Student: The target is the HTH gntR-type domain of Mb0601, an uncharacterized HTH-type transcriptional regulator from Mycobacterium bovis.

Target sequence: RSVPEEVFEQIATDVLTGEMPPGEALPSERRLAELLGVSRPAVREALKRLSAAGLVEVRQGDVTTVRDF

Starting minibinder: SEERAELIRIIERLVEALQILLGFYQLLFAGREQAGAVAAYVAENVRILGRFRGEPVDAFSREELERRIRQQRRTIRAFRSRIRELRAQ

Modelled complex:
């Protein structure tokens, strides 16, 4: 499993279990990379996949928020 | 396309995770008599449910469990609809 896939699963699981409720802003790419101990490009790729799957969305100003299903 | 097929696989994995969570909430909703079944289910699904290991069976109110069951069913339906749309392209 690649690092971006691991980041994707961690964040997706937090969203699906309710640890990150709808409307909540995710930490920045830099902060997520720090928190997860991974590179910023890996976080960026994971967030792109999360957005494509419909779990998060990028708001104005590059803030990523959890979508309300 | 390759990207569309990958997206479908990603969403299918999310539906599987949601179904595991739904089963967990349904066992908790069935009540205290299900504590052994809940522990076994968590152990079988540690990747998704490991964060709930050791939680008492009454950690969620019945109202909260009803809300989570309803939400999980709604989300599963939405993702399955999106898979159908992607396959129709």
């Amino acid at each position: 499993r690649s690092v971006p896939e691991e980041v994707f699963e961690q964040i997706a699981t937090d969203v699906l279990t309710g640890e990150m409720p709808p409307g909540e802003a995710l930490p920045s790419e830099r902060r997520l990379a720090e928190l997860l101990g991974v590179s910023r490009p890996a976080v960026r790729e994971a967030l792109k996949r999360l957005s494509a799957a419909g779990l998060v969305e990028v708001r104005q100003g590059d803030v990523t928020t959890v979508r309300d299903f | 396309s390759e990207e569309r097929a990958e997206l479908i696989r990603i969403i299918e994995r999310l539906v599987e995770a949601l179904q595991i969570l739904l089963g967990f909430y349904q066992l908790l909703f069935a009540g205290r008599e299900q504590a052994g079944a809940v522990a076994a289910y968590v152990a079988e699904n540690v990747r998704i449910l490991g964060r709930f290991r050791g939680e008492p069976v009454d950690a969620f109110s019945r109202e909260e469990l009803e809300r989570r069951i309803r939400q999980q069913r709604r989300t599963i339906r939405a993702f399955r609809s999106r898979i159908r749309e992607l396959r129709a392209q």

Tutor: The structures and binding effects are all predictions, so they may be mistaken.

Student: Does L21T with Q71V improve binding to the target?

Tutor: No, predicted binding is worse. Binder L21, in helix 1, rests against target L16 and T17, while the smaller, polar threonine keeps only T17. Binder V71 gains target P22, apparently without compensating.

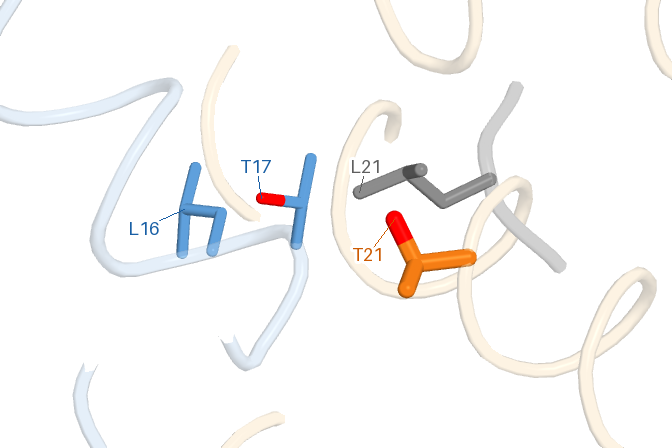
L21T beside target L16 and T17, with the old side chain gray, the new one orange and target residues blue. Here and below, any dashes link polar atoms that lie close in one sampled model; the text counts only contacts that most of the models share.

Student: Is F52Q with R74V better, worse or the same as the start?

Tutor: Far worse, as modelled. Binder F52 lies against target T17, and binder R74 hydrogen-bonds to the backbone of target F69. The new design cannot be placed reliably, so which loss matters is unclear.

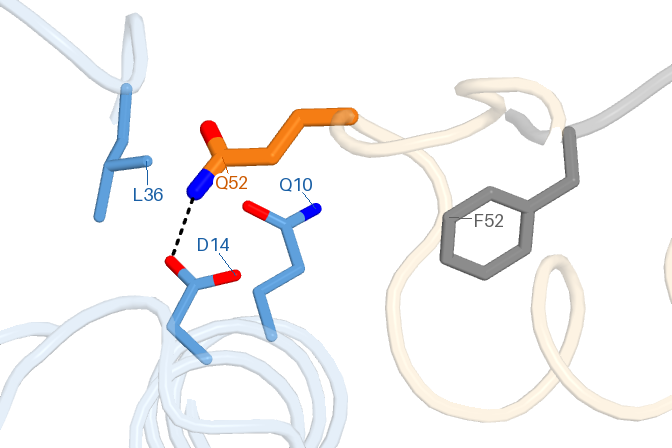
F52Q near target Q10, D14 and L36, with the old binder overlaid on the new pose.

Student: Does T75Y strengthen binding?

Tutor: Yes, predicted binding strengthens, making this the current lead. Both side chains meet target F69 from helix 4, but an aromatic ring plausibly covers it better.

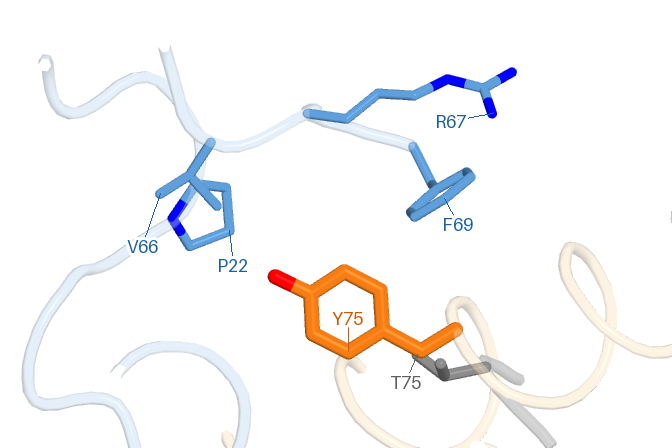
T75Y with target P22, V66, R67 and F69.

Student: Can I order A17Y, Y25L and F79N together without losing binding?

Tutor: No, expect a steep drop, with no dependable pose. Binder A17 and Y25 only graze the target, whereas F79 nestles against target G54, L55 and F69. A polar asparagine probably suits that greasy patch poorly, though its effect isn't isolated.

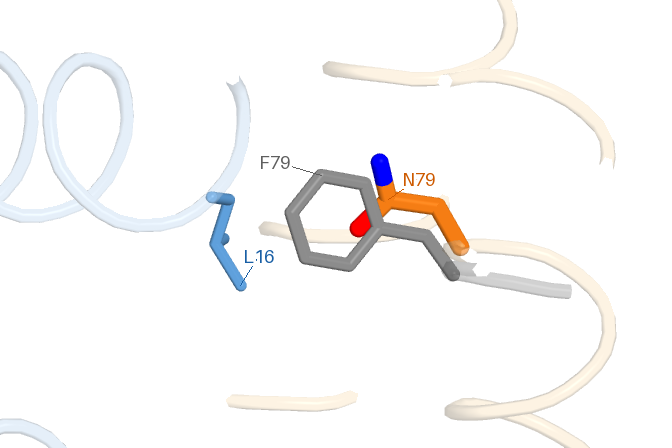
F79N near target L16, with the old binder overlaid on the new pose.

Student: Is R47N with Q72I likely to make the binder stickier?

Tutor: No, it's predicted to be less sticky. Binder R47, in helix 3, gives up its salt bridge to target E9, and isoleucine cannot replace binder Q72's hydrogen bond to the target's L16 backbone.

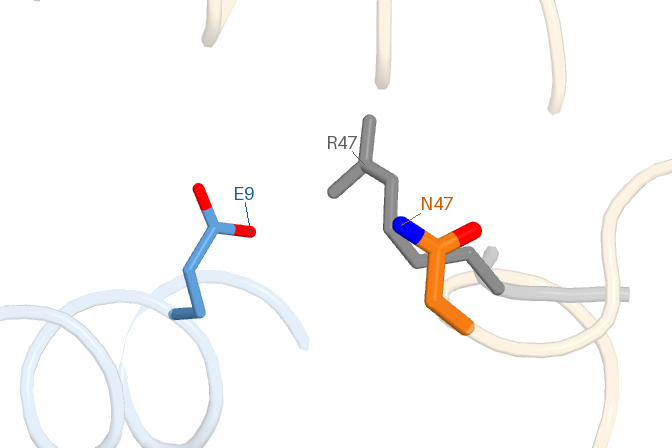
R47N beside target E9.

Student: Do L18A, L21I and A78L improve binding?

Tutor: Yes, computed binding improves, and all three carry forward. Binder A18 largely withdraws from target L16, while binder I21 keeps target L16 and T17. Binder L78 offers target F69 more hydrophobic surface than alanine does, a possible but unseparated source of the gain.

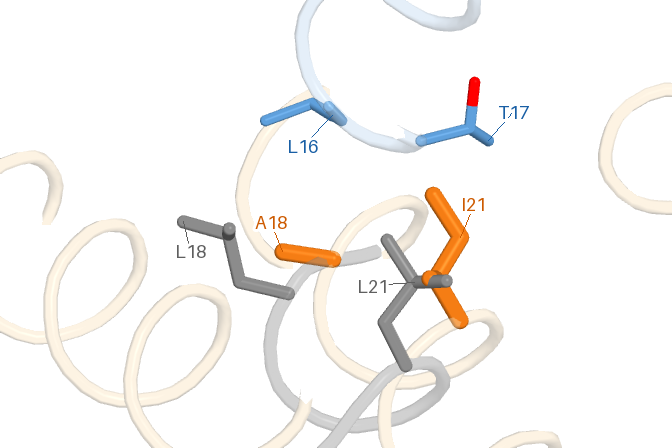
L21I and L18A with target L16 and T17.

Student: How does the design with V42I, I48L and Y75T compare with the current lead?

Tutor: It's predicted to be far worse, and its placement is uncertain. In the lead, binder V42 and I48 make little or no contact, but Y75 spans target L16, L55 and F69. Losing the ring may contribute, as may altered packing within the binder.

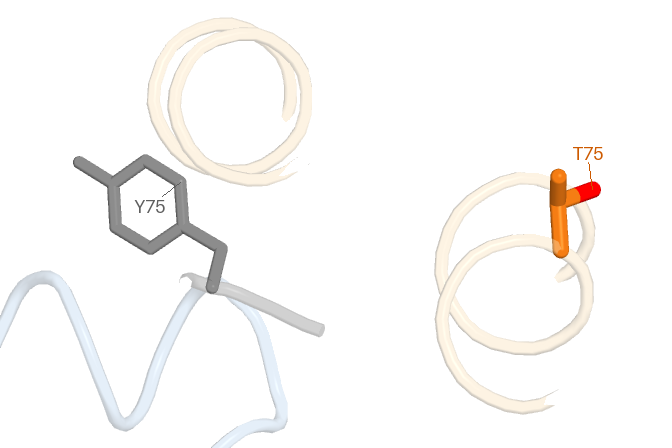
Y75T, with the old binder overlaid on the new pose.

Student: Do I11V, Y75I and L78Y strengthen binding?

Tutor: No, modelled binding gets much weaker. These disturb binder I11's contact with target A53 and two side chains covering target F69. Without a trustworthy pose, the blame can't be divided.

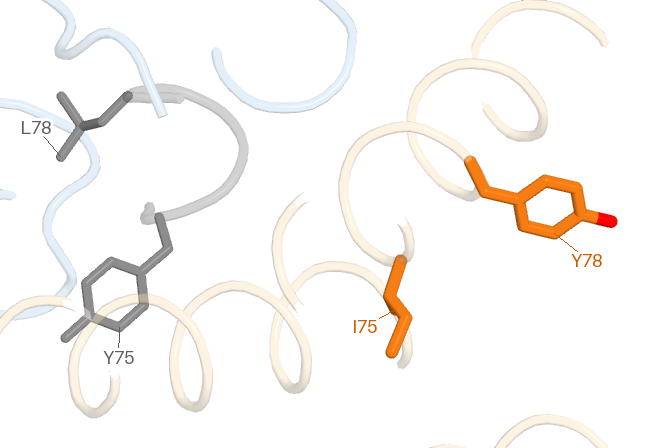
Y75I and L78Y, with the old binder overlaid on the new pose.

Student: Can I order L14F with R47Y without risking binding?

Tutor: No, binding is expected to fall sharply. Binder L14 touches target F8, and phenylalanine adds target A12, A53 and L55. Binder Y47 replaces the salt bridge to target E9 with hydrogen bonds to target R1 and E9. These richer contacts don't explain the drop, though the ring at 14 might crowd the interface.

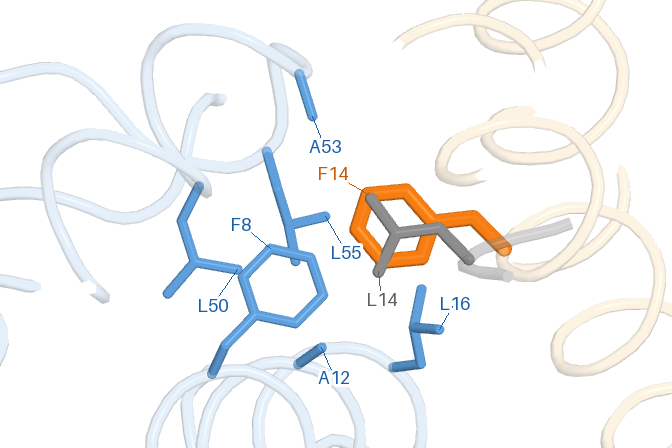
L14F among target F8, A12, A53 and L55.

Student: Is Q71D likely to make the binder stickier?

Tutor: No, less sticky, by the prediction. Binder Q71 brushes target P22 and F69, and aspartate holds neither. A charge may be unwelcome beside those nonpolar residues.

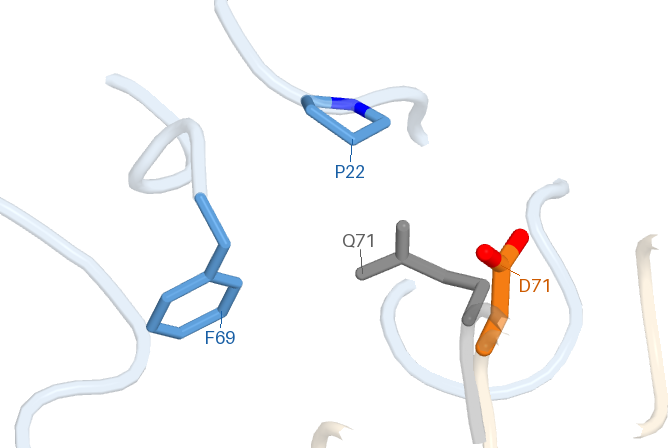
Q71D with target P22 and F69.

Student: Do R13M, Q34A and V38A improve binding?

Tutor: No, they're predicted to be roughly neutral, so the lead stays. Binder M13 removes a positive charge near target R1 but only skims target E9. Binder positions 34 and 38 have no stable target contact before or after.

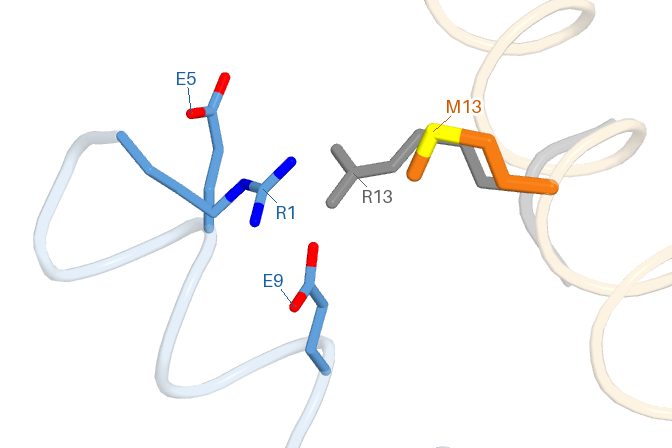
R13M with target R1, E5 and E9.

Student: Is R82V better, worse or the same?

Tutor: Slightly worse, as computed. Binder R82 donates a hydrogen bond to the backbone of target A52. Valine's side chain cannot, and it scarcely reaches target A52 and A53.

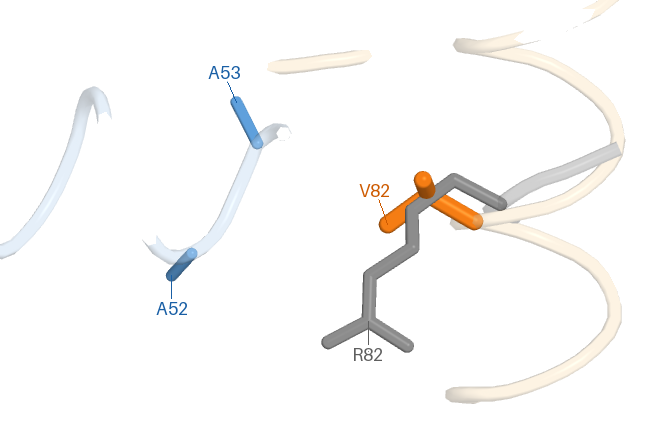
R82V beside target A52 and A53.

Student: Does I11Y with I21L strengthen binding?

Tutor: Yes, predicted binding strengthens, and this becomes the current lead. Binder Y11 still sits against target A53 and adds a hydrogen bond to its backbone. Binder position 21 returns to leucine, keeping target L16 and T17. The new bond is an appealing explanation, but either substitution could contribute.

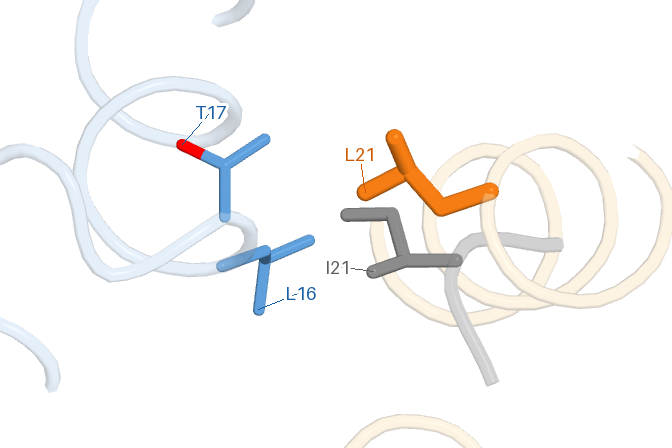
I21L with target L16 and T17.

Student: Can I order I10E with A18I and keep binding intact?

Tutor: No, expect binding to drop. Binder E10 retains target F8 and R49 and forms a salt bridge with the latter, while binder I18 regains target L16. The cost of holding a carboxylate against target F8 may outweigh those gains, and binder R13 also loses its bridge to target E9.

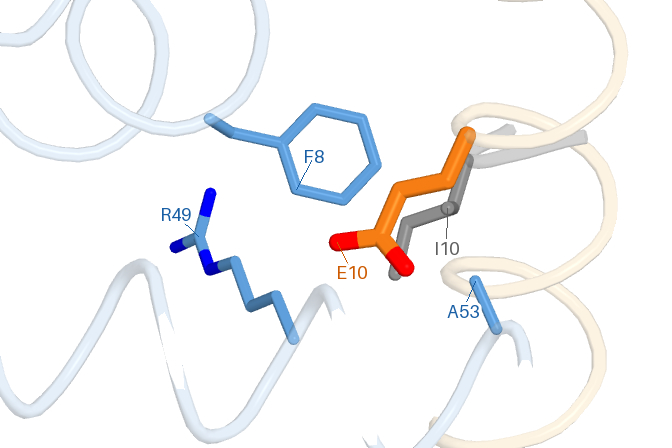
I10E with target F8, R49 and A53.

Student: Is Y11F with L78D likely to be stickier?

Tutor: No, it's modelled as far less sticky, and the binder shifts. Binder F11 lacks the hydroxyl that bonds to target A53, and binder D78 loses leucine's hydrophobic contact with target F69. Both losses may matter.

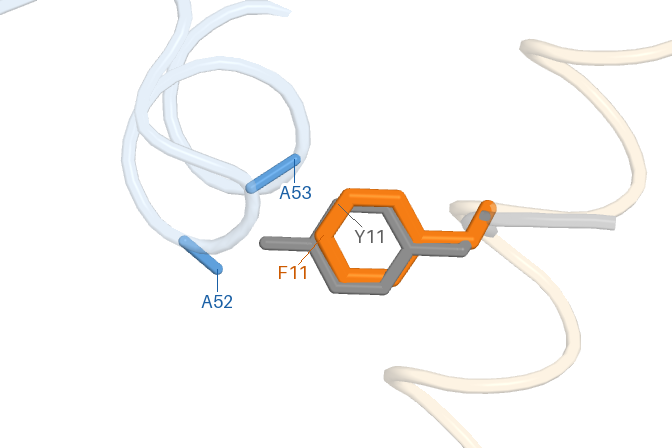
Y11F beside target A52 and A53.

Student: Does R13Y with L14Y improve binding?

Tutor: No, predicted binding is much worse. Binder Y13 trades the salt bridge with target E9 for a hydrogen bond to target T13. Binder Y14 keeps target F8 and L55 and adds A12. Both designs with a ring at 14 fare badly, suggesting limited room, although each carries another substitution.

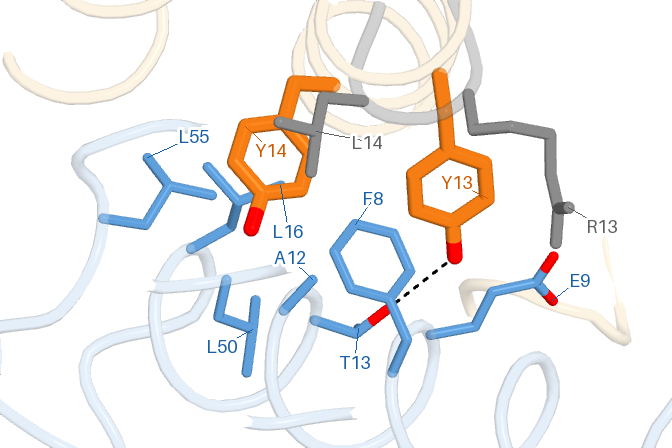
L14Y and R13Y among target F8, E9, A12, T13 and L55.

Student: Is the R13N, I48V and S81A design better, worse or the same?

Tutor: Worse, in the prediction. Binder N13 loses the bridge to target E9, and the shortened V48 only grazes that glutamate. Binder position 81 has no lasting contact either way, so a looser hold on target E9 is a reasonable inference.

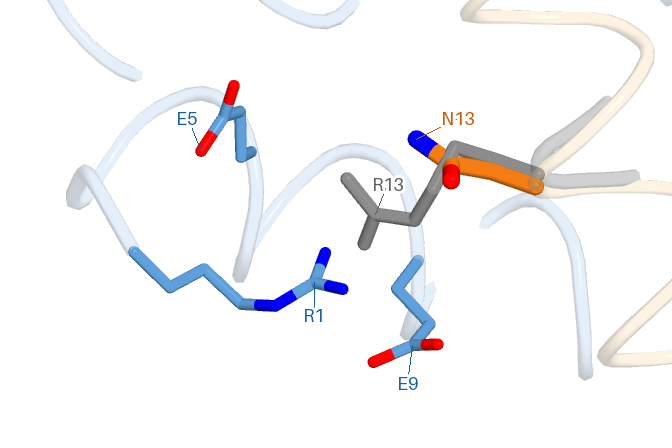
R13N with target R1, E5 and E9.

Student: Does R47K with Q72V strengthen binding?

Tutor: No, computed binding weakens greatly, and the pose moves. Binder K47 stays positive yet loses target E9, while binder V72 cannot hydrogen-bond to the backbone of target L16. These positions again change together, so their effects remain entangled.

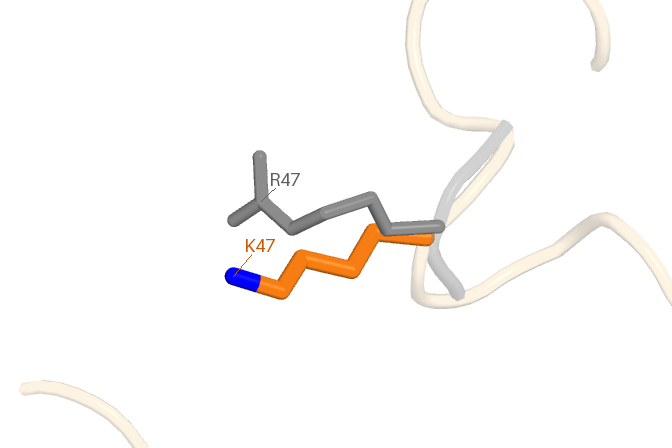
R47K, with the old binder overlaid on the new pose.

Student: Can I order Y75T alone without losing binding?

Tutor: Yes, binding is expected to hold steady, though the lead keeps tyrosine. Binder Y75 presses against target L16 and F69, which threonine touches only lightly. Tyrosine's earlier advantage seems to depend on context, perhaps because binder L78 now helps cover target F69.

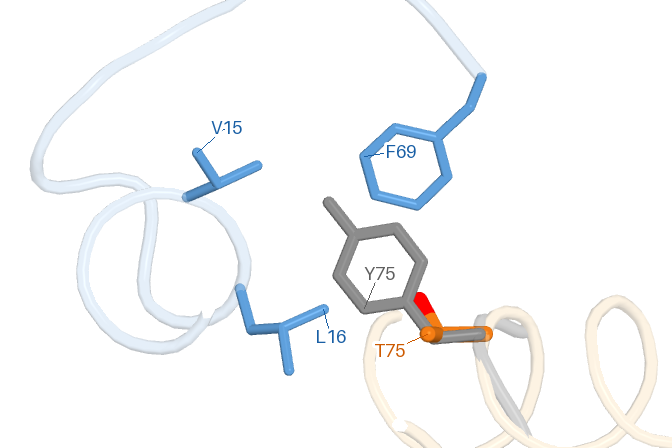
Y75T with target V15, L16 and F69.

Student: Which design is best overall?

Tutor: The one carrying I11Y, L18A, T75Y and A78L. It is predicted to bind far better than the start, with a confidently modelled interface.

Final sequence: SEERAELIRIYERLVEAAQILLGFYQLLFAGREQAGAVAAYVAENVRILGRFRGEPVDAFSREELERRIRQQRRYIRLFRSRIRELRAQ

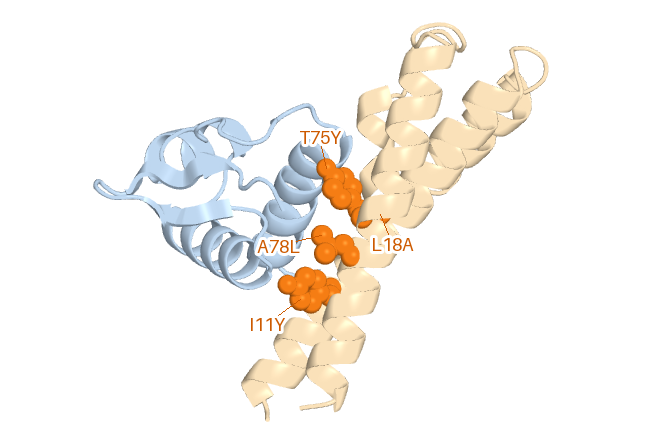
The final complex, with the target pale blue, the binder pale orange and side chains that differ from the start as orange spheres.

Student: What does this target want from a binder?

Tutor: The predictions favor hydrophobic cover for target L16, L55 and F69, supplied by binder F79, L78 and Y75, though that tyrosine is dispensable in the final setting. On binder helix 1, they favor aliphatic side chains at 10 and 14 against target F8, leucine or isoleucine at 21, and a tyrosine at 11 that bonds to the backbone of target A53.

Around that core, they favor binder R47 paired with target E9, and hydrogen-bonding side chains at binder 72, 74 and 82 that reach the target's backbone. They disfavor rings at binder 14, acidic residues at 10, 71 and 78, and polar replacements at 21, 52 and 79. Most of these preferences come from combined substitutions, so they are less certain than those isolated at 71, 75 and 82.